# Tuning an antibody against a bacterial cold-shock protein

The antibody Fv examined here covers a patch of exposed aromatic side chains on the strands of a bacterial cold-shock protein, along with the charged loops around it. Structures are predicted and binding is judged from their computed interfaces, so nothing here is measured.

Target sequence: MAERETGTVKWFSNEKGYGFIVAEERDEDLFVHYSEIDADGFKSLEENDRVEFSVGHTDKGPNAQEVRVIG

Starting antibody: VH: QVQLVQSGAEVKKPGASVKVSCKASGYTSTYFAINWMRQAPGQGLEWMGWITSYGGRTTYADKFQGRVTFTLDTSISTAYMELSRLRSDDTAVYYCARADSYGDIIPPFLEIWGQGTLVTVSS VL: DVVMTQSPLSLPVTLGQPASISCRSSQSFRYTNGFSLLHWYLQKPGQSPQLLIYLGSMRDSGVPDRFSGSGSGTDFTLKISRVEAEDVGVYYCMQLLDSSGTFGQGTKLEIK

Predicted complex (target, then binder):
């Protein structure tokens, strides 16, 4: 069972399909790709959206996975 | 909370080189970028370029191409900027700024800055 | 190359009054979602620069809401609704691209 964390969208570019999240429990910002956004239809985030996610690890660093807007 | 601590002030003669260090403290991320800027006395800010920890890729502003070298020592969380063939108009405070990255993808803005390093070039 | 032009270069303001700083870019850079690749920094006396506004209008963490950024295309404005003593310093607009970075000349804000 993947542990869920919370944070706030710092910025997200629809043109590039990615952005960064400020995680509440971490010192580093987390990368988010549009394919990880858990939403029906248009996969996008807005600045200051409050989100929940799990943290993955890749050869490029940590990323936010299964990202869902919660407020 | 990341802090950037830069090396102390330096006095150099024309024709010499200077190497400024920029050490991250508090924590280290796997991948990041370091931007370098300078500010001559009473003048505005000038961007010098950047280096990424992912692949060590560098970009130098045209004005400094051929005179500046950026390096990283990730084992001690330290970035270096070396400027060669110094002239009196290289007298400035030199700043580093750090951003976390995902591979070589970085935010397009400068969030965390070092305290600055005064380099004085005089005969 | 990109040229960033700020006005005014000197801005004396009475404490508690509004202030406005403009920045004009020679080239337009923006994301399709409306964000602009233009940022604002404040350098307080004797300190390193600090980020205030990123992507045209987003306040950095801890920046008071009396600061706001607006504009698009090539014309941008930083506004301070009520100037406080702690706002004294030099304000810079800036664009940072993969291969280039450019600051405006700076606007020195002083309390008169």

Antibody residues carry H: or L: for the heavy or light chain, and target residues have no prefix. Numbering is sequential along each chain. Each design is built on and compared with the template, the best design so far.

## H:Y54A/L:Y54W

H:Y54 in CDR-H2 rests against K60, while the framework residue L:Y54 touches K10 and hydrogen-bonds to its backbone. With both replaced, predicted binding is reduced. No reliable pose emerges, so the cause could be the missing heavy-chain ring, the bulkier light-chain ring, or both.

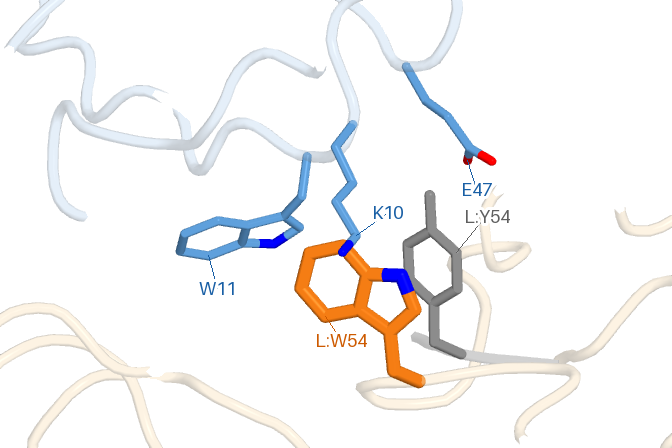
L:Y54W near K10, W11 and E47, with the old side chain gray, the new one orange and target residues blue. Only one of the repeated predictions is pictured each time, with dashes for its possible hydrogen bonds; some don't hold up in repeat predictions, and the text doesn't count them.

## H:T30R

H:T30 in CDR-H1 only grazes E28. The arginine design is inferior by the score and cannot be placed with confidence. A nearby acid is apparently not enough to make a long, positive side chain useful.

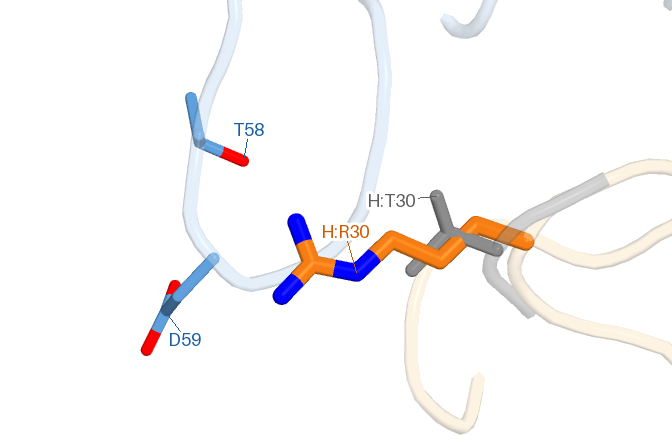
H:T30R with T58 and D59.

## H:Y31L

H:Y31 lies against K60 and G61 and hydrogen-bonds to the D59 backbone. Leucine weakens predicted binding. The pose is uncertain, but leucine lacks both the hydroxyl and the flat ring that probably suit this target loop.

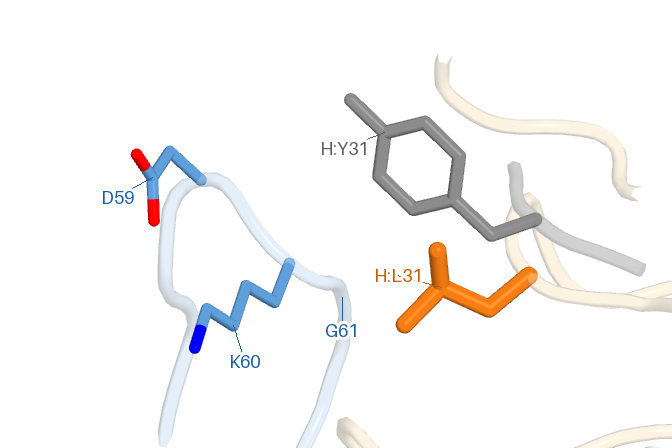
H:Y31L overlaid on the template pose, beside D59, K60 and G61.

## H:Y102R

H:Y102 in CDR-H3 nestles among F31, K60, G61, P62 and N63 and hydrogen-bonds to T58. Predicted binding is weaker with arginine, and no dependable pose results. A flexible, charged chain is likely a poor substitute for a ring in this partly nonpolar site.

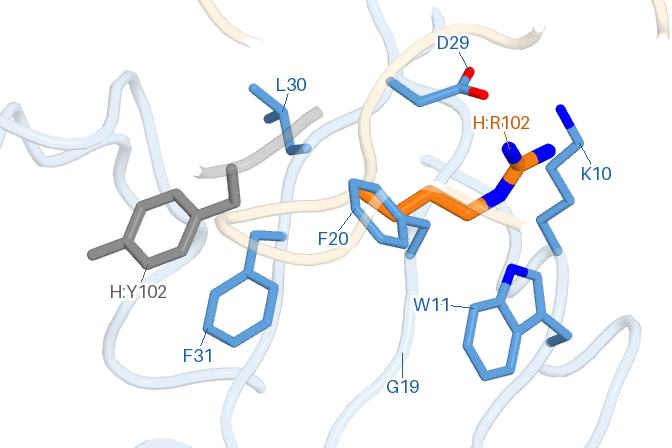
H:Y102R overlaid on the template pose, with W11, F20, D29 and F31 among the residues shown.

## L:M58L

L:M58 in CDR-L2 leans on E47. Leucine improves predicted binding, and this design becomes the template. The E47 contact persists, while L:T32 and L:N33 gain contacts with S13, L:Y31 loses its own, and H:P108 leaves W11. The less flexible leucine may settle the light chain differently, though its own contact does not explain the gain.

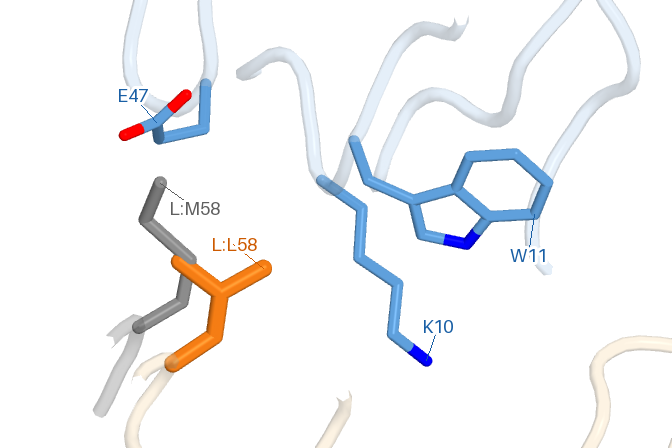
L:M58L with K10, W11 and E47.

## H:P107Q

H:P107 in CDR-H3 sits against F20. With glutamine, predicted binding is much stronger, and the mutation is carried forward.

Glutamine keeps the F20 contact and adds hydrogen bonds to W11 and D29, which proline's side chain cannot make. H:D100 also bonds to the D29 backbone, although this brings two acids close, and H:Y31 loses its bond to D59. Satisfying polar groups beside the aromatic patch probably drives the gain.

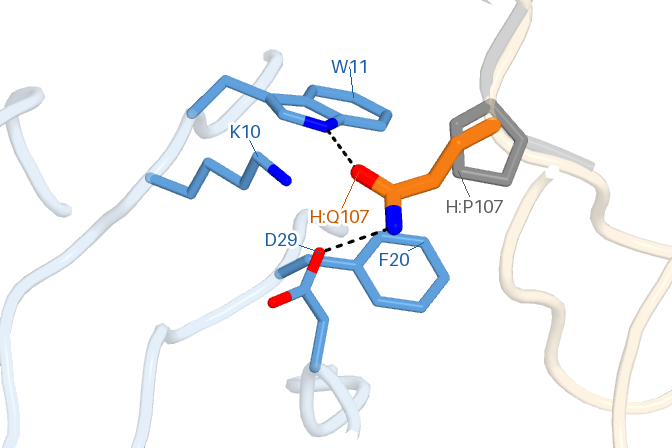
H:P107Q with K10, W11, F20 and D29.

## H:S29Y/H:S101E

H:S29 in CDR-H1 brushes E28, and H:S101 in CDR-H3 just reaches F20. The double mutant is far inferior by the score and has no trustworthy pose. Tyrosine may crowd its loop, or glutamate may put an unwelcome charge near the aromatic patch.

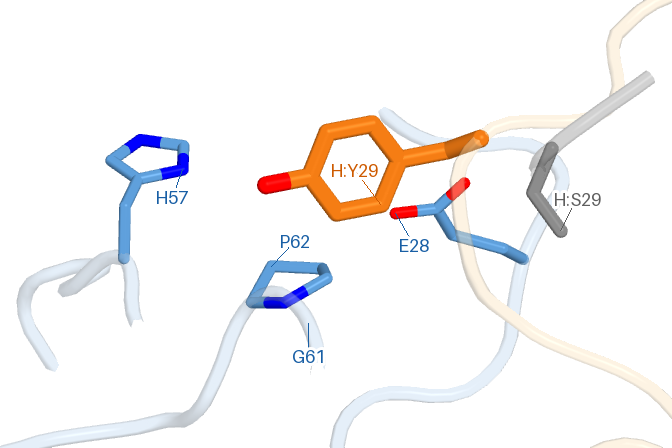
H:S29Y overlaid on the template pose, near E28, H57, G61 and P62.

## H:Y102F

This mutation removes the hydroxyl that links H:Y102 to T58, from a ring that now also touches F20. Predicted binding is greatly reduced. Phenylalanine retains most of the packing but loses the T58 bond and the F20 contact, suggesting that the hydroxyl helps position the ring.

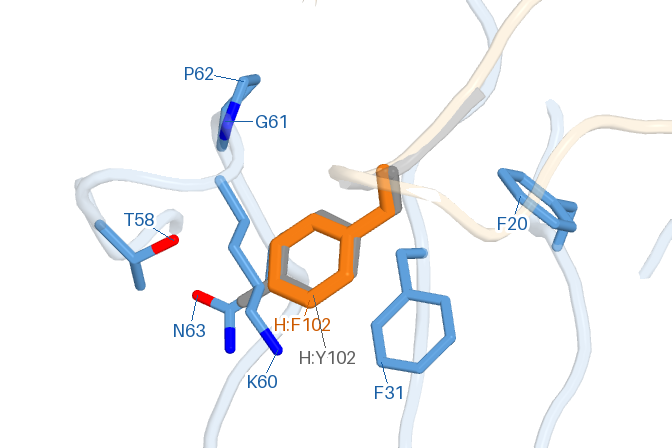
H:Y102F amid F20, F31, T58 and K60 through N63.

## H:Q107Y

H:Q107 hydrogen-bonds to W11 and D29 while touching F20. Tyrosine makes predicted binding much weaker. It contacts K10, W11 and F20 and still bonds to D29, but the W11 hydrogen bond disappears, as does the bond from H:D100 to the D29 backbone. Polar geometry seems to matter more here than added bulk.

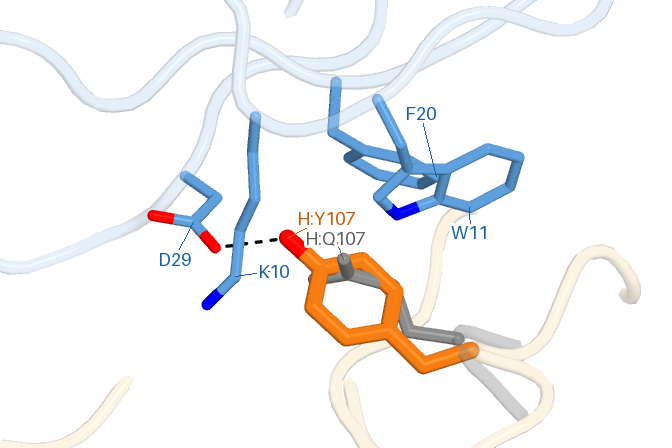
H:Q107Y with K10, W11, F20 and D29.

## L:F35K/L:G56T

L:F35 in CDR-L1 touches W11 and E47, whereas L:G56 in CDR-L2 makes no lasting target contact. This design is superior by the score, and both mutations join the template.

Lysine only skims E47, and threonine has no steady partner. Across the interface, H:T28, H:S29 and H:T30 gain hydrogen bonds to E28, while a few packing contacts lapse, including H:Y27 with D27. A small shift of the whole antibody may be responsible, but neither mutation can be credited alone.

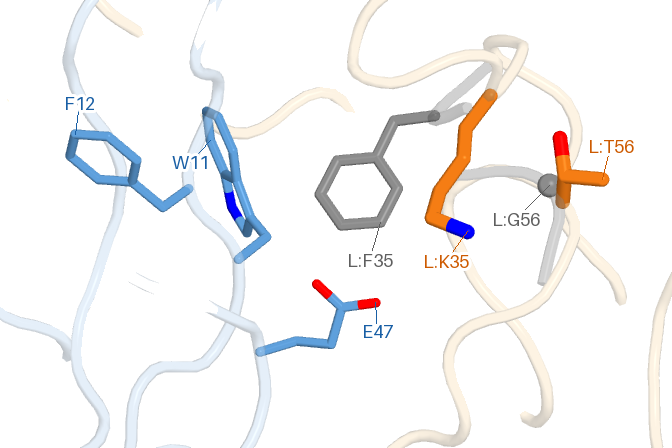
L:F35K/L:G56T with W11, F12 and E47.

## H:Y31D/H:I105K

H:Y31 holds the loop from D59 to G61, and H:I105 in CDR-H3 covers Y18, F20 and F31. Predicted binding is sharply reduced when both become charged, and no pose is convincing. Burying lysine among aromatics is probably costly, and aspartate could repel D59, but the effects cannot be separated.

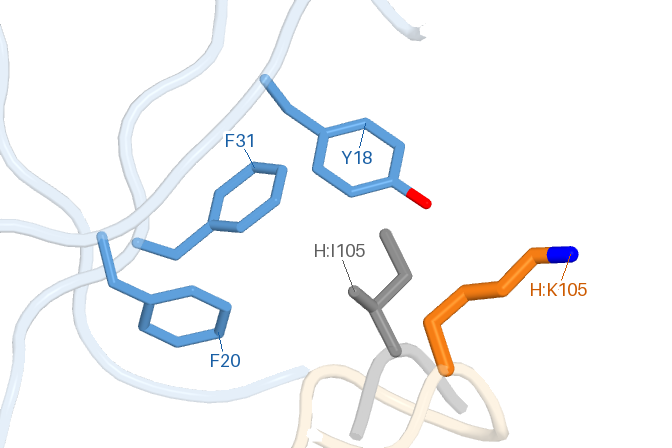
H:I105K overlaid on the template pose, facing Y18, F20 and F31.

## H:I105M

Here H:I105 alone changes, so the side chain facing Y18, F20 and F31 stays nonpolar. The result is inferior by the score. Methionine reaches Y18 and F31 but misses F20, and backbone bonds from H:S29 and H:T30 to E28 are lost. Isoleucine's branched shape may fit the rings more closely.

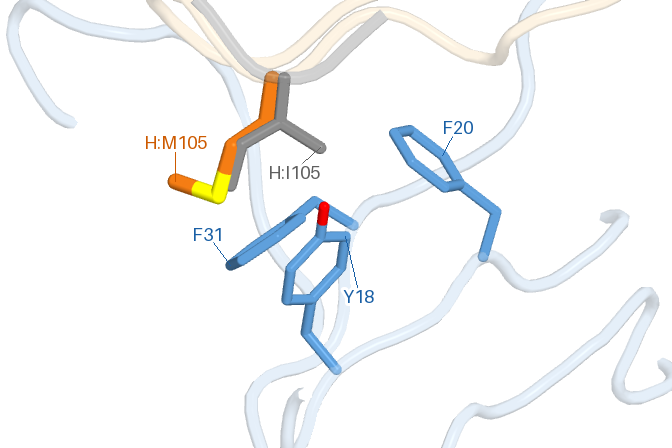
H:I105M with Y18, F20 and F31.

## H:G103Y

H:G103 in CDR-H3 forms a backbone-to-backbone hydrogen bond with K60. With tyrosine, predicted binding is far weaker. The complex cannot be modelled confidently, but such a close backbone approach plausibly leaves no room for a large side chain.

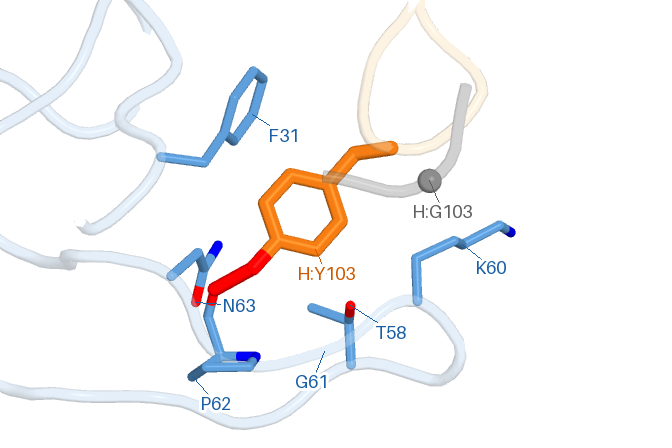
H:G103Y near F31, T58 and K60 through N63.

## H:I105L/L:K35S

H:I105 spans Y18, F20 and F31, while L:K35 has only a glancing contact with E47. Together the mutations greatly reduce predicted binding. Leucine loses F20, serine just grazes E15, and H:T28 and H:T30 lose their bonds to E28. The resemblance to H:I105M suggests that shape matters at H:105, though the serine may share the blame.

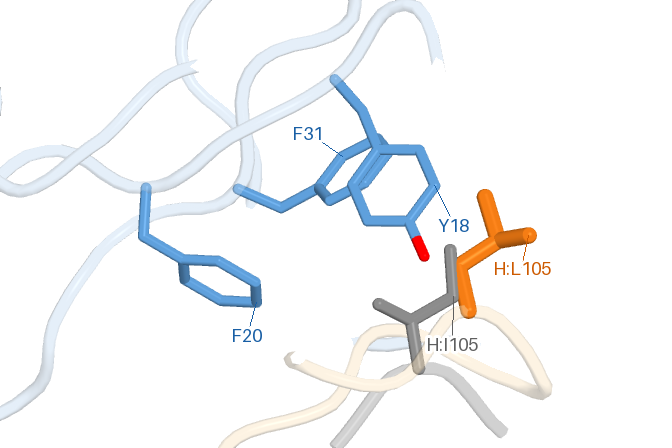
H:I105L with Y18, F20 and F31.

## H:Y54W

Tryptophan enlarges the ring that H:Y54 lays against K60. By the score, this design is far inferior. With no reliable pose the reason is uncertain, although the larger ring may not fit beside the target loop.

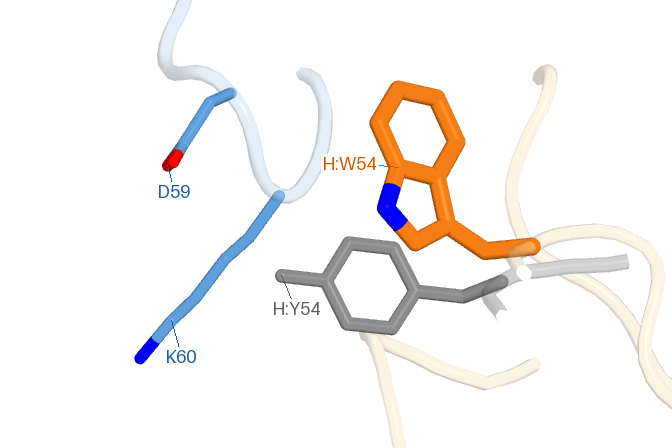
H:Y54W overlaid on the template pose, beside D59 and K60.

## H:Y102F/L:N33G

H:Y102 bonds to T58, while L:N33 in CDR-L1 bonds to the backbones of F12 and N14 and, through its own backbone, to E15. Predicted binding is weaker for the pair. Phenylalanine keeps its packing, this time including F20, and glycine keeps only the E15 bond. Lost side-chain hydrogen bonds at either site are the likely cost.

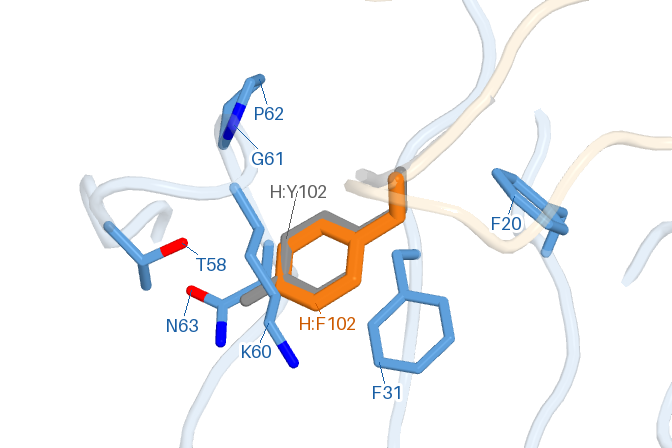
H:Y102F with F20, F31, T58 and K60 through N63.

## H:R98N

H:R98, at the base of CDR-H3, forms a salt bridge with E28. Asparagine reduces predicted binding. It makes no consistent target contact, and H:T30 also lets go of E28, although H:Y27 and H:T28 gain contacts there. Arginine's reach and charge probably help hold this acidic loop.

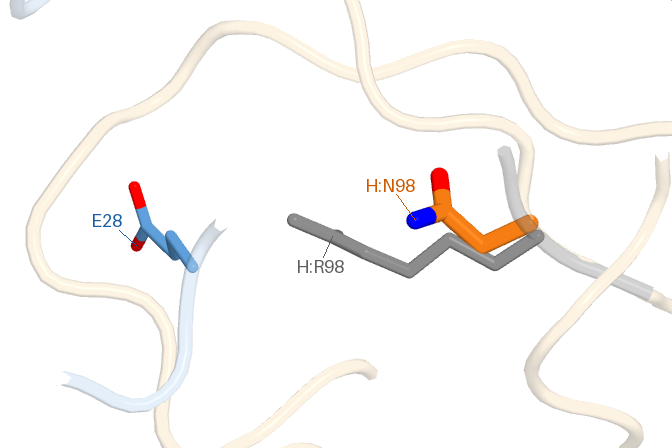
H:R98N with E28.

## The best design

The best design carries H:P107Q/L:F35K/L:G56T/L:M58L, and its predicted binding is much stronger than that of the starting antibody. Its interface is modelled with confidence.

Sequence: VH: QVQLVQSGAEVKKPGASVKVSCKASGYTSTYFAINWMRQAPGQGLEWMGWITSYGGRTTYADKFQGRVTFTLDTSISTAYMELSRLRSDDTAVYYCARADSYGDIIQPFLEIWGQGTLVTVSS VL: DVVMTQSPLSLPVTLGQPASISCRSSQSFRYTNGKSLLHWYLQKPGQSPQLLIYLTSLRDSGVPDRFSGSGSGTDFTLKISRVEAEDVGVYYCMQLLDSSGTFGQGTKLEIK

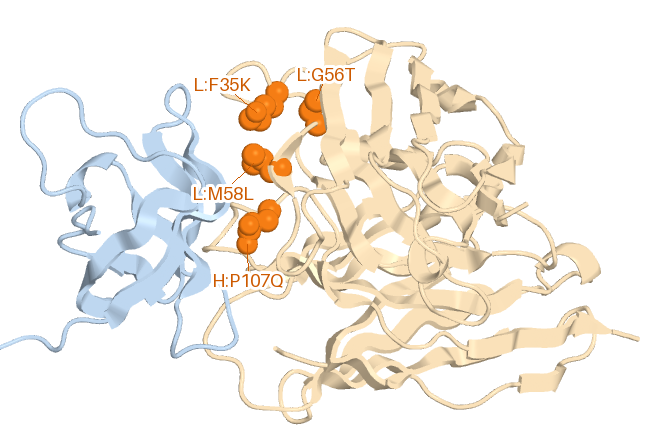
The whole complex, with the target pale blue, the antibody pale orange and side chains that differ from the start as orange spheres.

## What this target wants from a binder

On the aromatic patch, the predictions favor closely fitted CDR-H3 side chains: isoleucine at H:105 across Y18, F20 and F31, tyrosine at H:102 with its hydroxyl on T58, and glutamine at H:107 bonding to W11 and D29. H:F109, L:Y31, L:Y54 and L:L55 add packing around W11.

Along the loop bearing K60, they favor tyrosines at H:31 and H:54 and glycine at H:103. E28 is best served by arginine at H:98 and small hydrogen-bonding residues from H:28 to H:30. In the light chain, leucine is preferred at L:58, and lysine at L:35 with threonine at L:56 is supported as a pair.

The predictions argue against enlarging residues beside the K60 loop, putting charges on the aromatic patch, and giving up the hydrogen bonds of H:Y102 or H:Q107. Even conservative swaps, such as tyrosine to phenylalanine or isoleucine to methionine, weaken predicted binding at the center of this interface.